Client: How does a binder grip a polar surface rich in arginine and glutamine, where any hydrogen bond has to compete with water? My target is a helix-turn-helix transcriptional regulator.

The target sequence: MQNLVCESRQALAWSQQRLADELGVSRQTIISIERGRFDPSLPLAFRLAATFGTTLEELFFPEQDASSSDASVPPSTSPQSQP

The starting minibinder, 94 residues long: SEAIRNLPLEYFNDVVSLRKQFDAAETLSQLYSIRQDLFDILDDMESSAEFFKKNGVALADRNFFAEISGEIAKLIYALISEVEKEIAEKLAQQ

Here is the predicted structure of the unmutated complex.
Amino acid sequence: MQNLVCESRQALAWSQQRLADELGVSRQTIISIERGRFDPSLPLAFRLAATFGTTLEELFFPEQDASSSDASVPPSTSPQSQP
Amino acid sequence: SEAIRNLPLEYFNDVVSLRKQFDAAETLSQLYSIRQDLFDILDDMESSAEFFKKNGVALADRNFFAEISGEIAKLIYALISEVEKEIAEKLAQQ
Repeated sequence: MQNLVCESRQALAWSQQRLADELGVSRQTIISIERGRFDPSLPLAFRLAATFGTTLEELFFPEQDASSSDASVPPSTSPQSQP
Repeated sequence: SEAIRNLPLEYFNDVVSLRKQFDAAETLSQLYSIRQDLFDILDDMESSAEFFKKNGVALADRNFFAEISGEIAKLIYALISEVEKEIAEKLAQQ
């Protein structure tokens, strides 16, 4: 699963170690998440989103297949911008 | 800005911590881990510099970051050299 953890951390001007300390995980865990080699547990993912002031869905998203995701979208009255 | 100007201190503290870990290291596994961590700091500094450039950070702040991170990189390479020497010595001992 793709994510914006690296970019979000860099926007705060934090080192990887500082993010690791904030979340109580190893720096290697942060690196693995940033490189997309490891998906965080759901509790950790929510803490990351809270730390960056964003939502889980904005921070973590499916790889590339997002272009085909509209096929199963339930009926909705909410406006949704599509390219 | 202040956060960007403080970031090199975070990297410096990370290197200081790894120096202490190296001084206490007893196993090849610890030495390999320390070496990898040192390379990862180099990569993070470079990635941060590219992020700041692409995101329009003021030139003065980017130049400050590049100058100080360059000095930190010299410390990192020196420590990597020490770690690699210790790895070689332990491998020779088996």

Consultant: Structures and outcomes here are computed, not measured, with each effect resting on how a structure prediction model rates the interface. This design meets the site with two helices, using acidic and polar side chains alongside a few hydrophobic ones. Each step is compared with the reference, the best design so far.

Client: Binder D40, in helix 2, hydrogen-bonds to target Q28, lies against I31 and forms a salt bridge with R35. What does D40→A do?

Consultant: It ranks worse. Alanine only grazes target Q16 and I31, and the lost polar contacts are the likely cost.

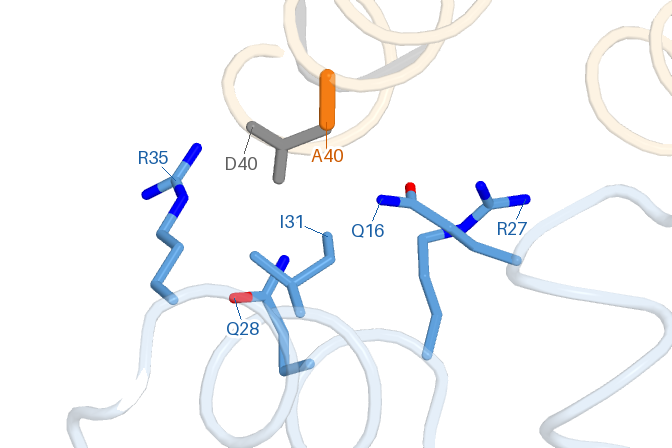
D40→A near target Q28, I31 and R35, with the old side chain gray, the new one orange and target residues blue. These views use one predicted model apiece and draw its polar contacts as dashes; the discussion ignores those that don't recur across predictions.

Client: And D40→H, against the same partners?

Consultant: This too is predicted to bind worse. Histidine keeps the contact with target I31 and hydrogen-bonds to R35, but the Q28 bond and the charge pairing are gone, which may explain it.

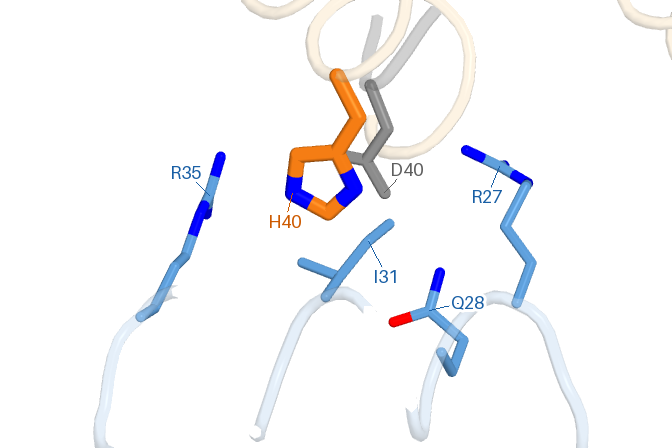
D40→H with target R27, Q28, I31 and R35.

Client: Binder S48, in helix 2, just brushes target R9 and Q10. What about S48→R?

Consultant: It ranks far worse, and the model cannot place the binder reliably. A long, positive side chain may be repelled by target R9.

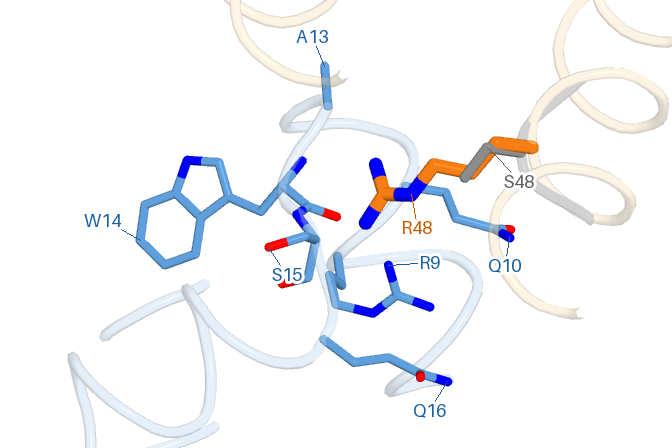
S48→R overlaid on the earlier pose, near target R9, Q10 and W14.

Client: In helix 1, binder Y11 rests against target S15. What happens with Y11→F?

Consultant: The modelled interface improves, making this the reference. The ring still rests on target S15, while binder D37 loses its hydrogen bond to target Q28. The contacts don't explain the gain, though the hydroxyl appears dispensable.

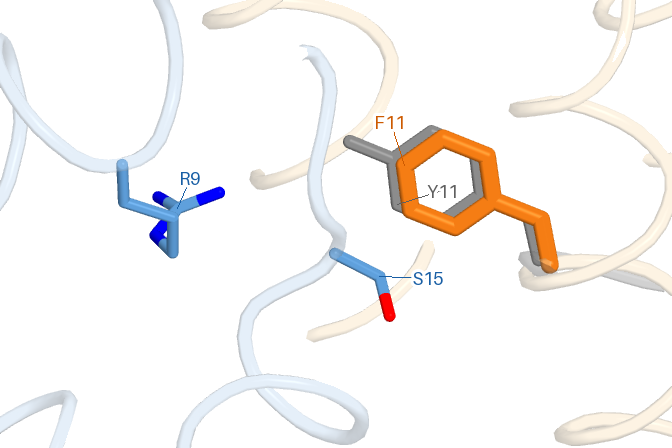
Y11→F with target R9 and S15.

Client: In this reference, binder D40 bonds to target Q28 and touches I31, without the R35 salt bridge. How does D40→A fare here?

Consultant: The substitution is again computed to be unfavorable. Alanine hardly reaches the target. Binder Q36 takes up contact and a hydrogen bond with target Q28, apparently without making up for the aspartate.

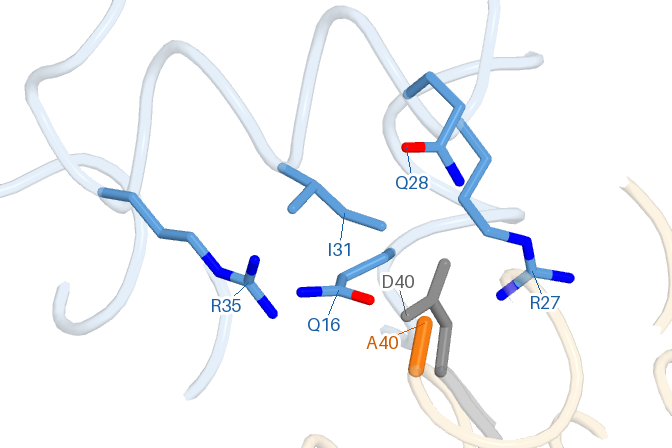
D40→A in the F11 design, near target Q28, I31 and R35.

Client: Binder S47, in helix 2, hydrogen-bonds to target Q10. What about S47→P?

Consultant: By the model, it is far less likely to bind, and no dependable pose emerges. Proline lacks both the hydroxyl and a backbone NH, so it probably distorts the helix as well as losing the bond.

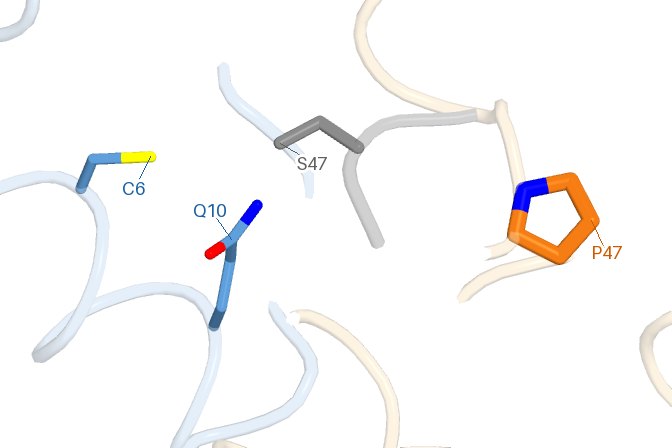
S47→P overlaid on the earlier pose, with target C6 and Q10.

Client: Binder D44, also in helix 2, forms a salt bridge with target R9, sits against Q16 and hydrogen-bonds to its backbone. What does D44→Q do?

Consultant: Predicted binding is far worse, with the binder's placement uncertain. Glutamine is longer and neutral, so presumably it cannot reproduce that arrangement.

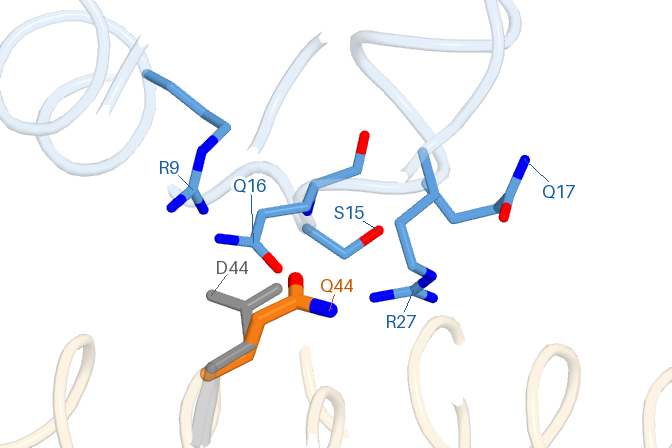
D44→Q overlaid on the earlier pose, near target R9 and Q16.

Client: Binder S48 now only skims target Q10. And S48→H?

Consultant: The ranking hardly moves, so serine stays. Histidine leans on target Q10 and hydrogen-bonds to the W14 backbone. Those contacts may only repay the cost of displacing water.

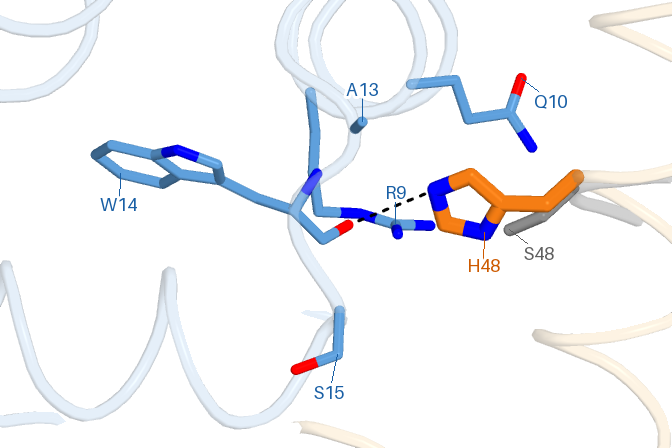
S48→H near target Q10 and W14.

Client: Binder I41, in helix 2, makes slight contact with target R27. What about I41→Y?

Consultant: It ranks about the same and is not kept. Tyrosine lies against target R27 and hydrogen-bonds to Q17. Binder D40 regains its salt bridge with target R35, and binder F52 meets target A13. But binder E10 loses its hydrogen bonds to target S15 and its packing against R18, so gains and losses may cancel.

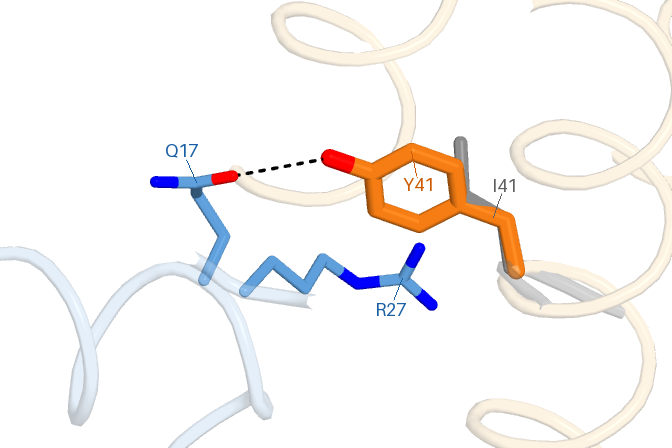
I41→Y with target Q17 and R27, the old binder overlaid on the new pose.

Client: What if D44→W replaces the aspartate that holds target R9 and Q16?

Consultant: The result is computed to be strongly unfavorable, with no trustworthy pose. The indole has no charge to offer target R9 and is probably too bulky.

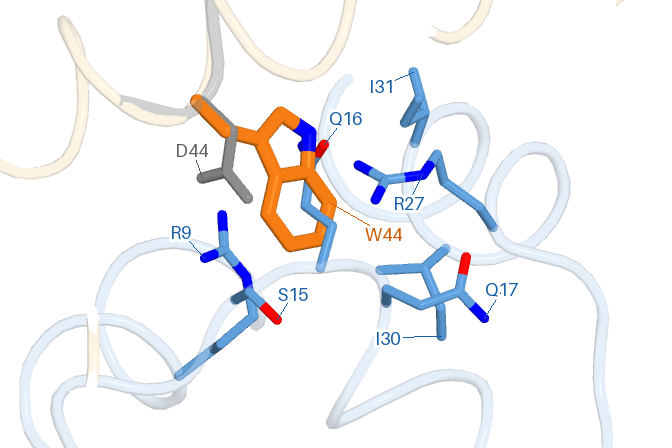
D44→W overlaid on the earlier pose, near target R9, Q16 and R27.

Client: Binder P8, in helix 1, has no consistent contact with the target. What does P8→L do?

Consultant: It ranks better and becomes the reference, carrying F11 with it. Leucine makes no consistent contact either, so the effect looks indirect. It may steady the helix that presents binder L7 and E10 to the target.

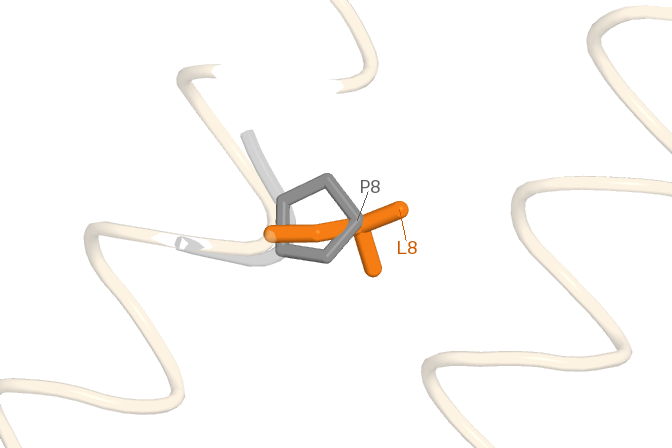
P8→L, with no target residue close enough to draw.

Client: Binder S47 now bonds to target Q10 through both side chain and backbone. How does S47→D do?

Consultant: The modelled interface deteriorates. Only the backbone bond survives, and binder F51 loses contact with target E7. Serine's hydroxyl can donate a hydrogen bond where a carboxylate cannot, which may matter here.

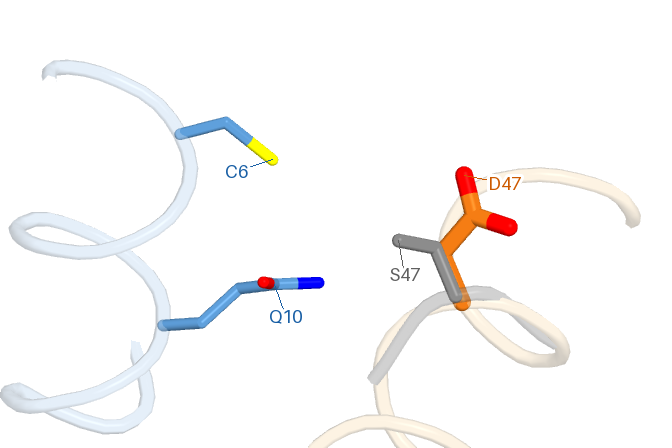
S47→D with target C6 and Q10.

Client: And D44→M, at the position paired with target R9 and Q16?

Consultant: It ranks far worse, leaving the pose unresolved. Since a polar, an aromatic and a flexible hydrophobic replacement all fare this way, the site seems to need a short, negative side chain.

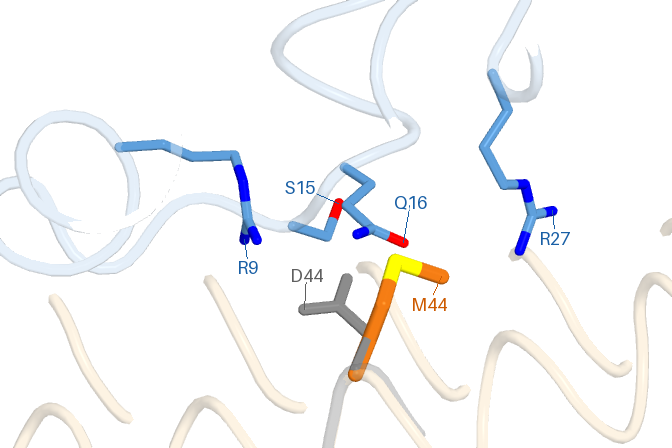
D44→M overlaid on the earlier pose, near target R9 and Q16.

Client: Binder F11 lies against target S15. What about F11→H?

Consultant: Predicted binding is essentially unchanged, and phenylalanine stays. Histidine makes the same contact, suggesting that either flat ring serves.

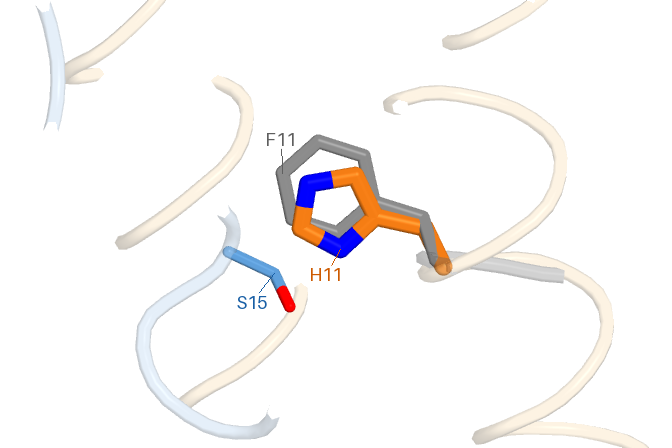
F11→H with target S15.

Client: Binder D37, in helix 2, now only grazes target Q28. What does D37→E change?

Consultant: Very little in the ranking, so it is not adopted. Glutamate brushes target R27 instead, and neither acid seems closely enough engaged to matter.

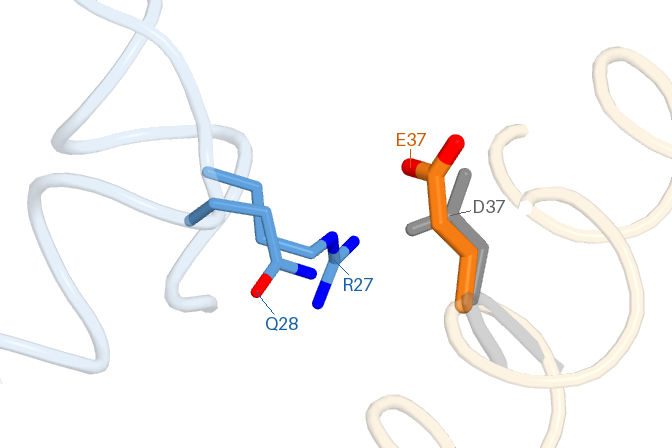
D37→E with target R27 and Q28.

Client: Back at binder S48, with its faint touch on target Q10, what about S48→N?

Consultant: It ranks level with the reference, which stands. Asparagine lightly touches target R9, Q10 and W14. Histidine is tolerated too, so arginine's problem is more plausibly charge or reach than simply being larger than serine.

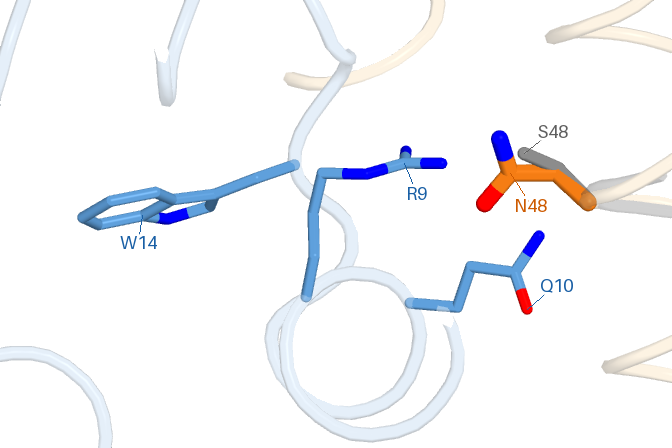
S48→N with target R9, Q10 and W14.

Client: Binder S17, in helix 1, has no lasting target contact. And S17→K?

Consultant: The design is about as likely to bind, by the model, and serine stays. Lysine also keeps clear of the target, which probably makes its charge harmless.

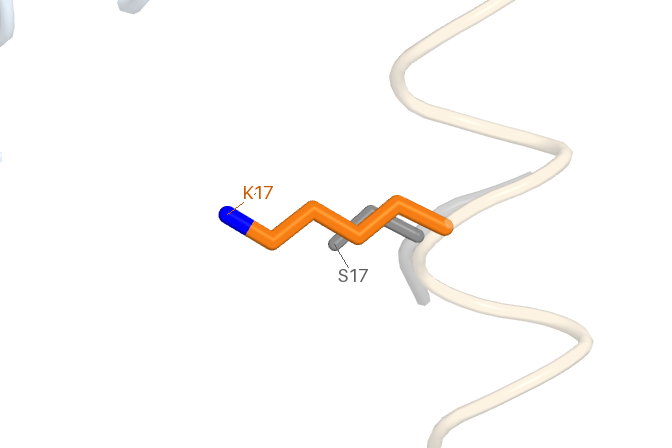
S17→K, with no target residue near enough to show.

Client: Binder E10, in helix 1, hydrogen-bonds to the side chain and backbone of target S15, and lies against R18 in a salt bridge. What does E10→M do?

Consultant: The modelled interface deteriorates sharply. Methionine rests against target W14 and R18, and binder D14 picks up a hydrogen bond to target S15. These apparently cannot replace a carboxylate that serves S15 and R18 together.

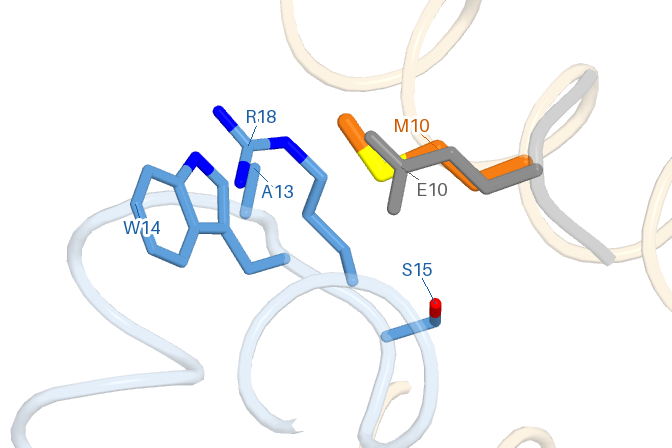
E10→M near target W14, S15 and R18.

Client: Which design comes out best overall?

Consultant: The one carrying Y11→F and P8→L. It ranks far better than the start and has a confidently predicted interface, though whether it really binds is unknown.

Its sequence: SEAIRNLLLEFFNDVVSLRKQFDAAETLSQLYSIRQDLFDILDDMESSAEFFKKNGVALADRNFFAEISGEIAKLIYALISEVEKEIAEKLAQQ

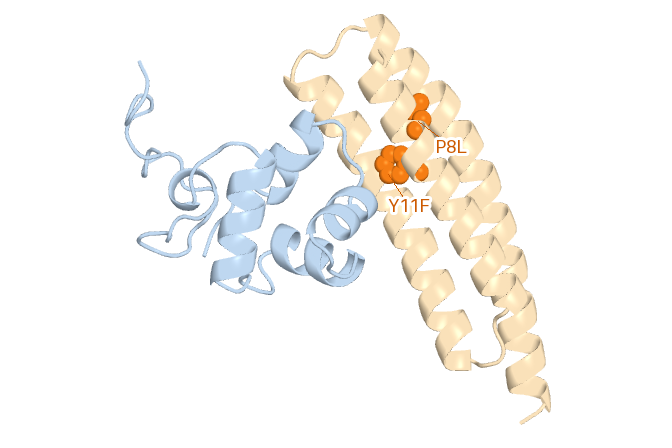
The final complex, with the target pale blue, the binder pale orange and the side chains that differ from the start as orange spheres.

Client: So what does this target want from a binder?

Consultant: The predictions favor well-placed carboxylates: binder D44 against target R9 and the Q16 backbone, binder E10 against target S15 and R18, and binder D40 against target Q28 and I31. They also favor a small hydroxyl at binder position 47 for target Q10, phenylalanine or histidine at 11 over target S15, and leucine rather than proline at 8.

Binder L7 covers target A13, W14 and S15, binder D14 meets target Q17, and binder F51 lies on target E7, Q10 and A11, though their importance is untested. Binder positions 17, 37 and 41 tolerate the substitutions tried, and 48 accepts histidine or asparagine. The model argues against giving up the acids at 10, 40 and 44, against proline or aspartate at 47, and against arginine at 48.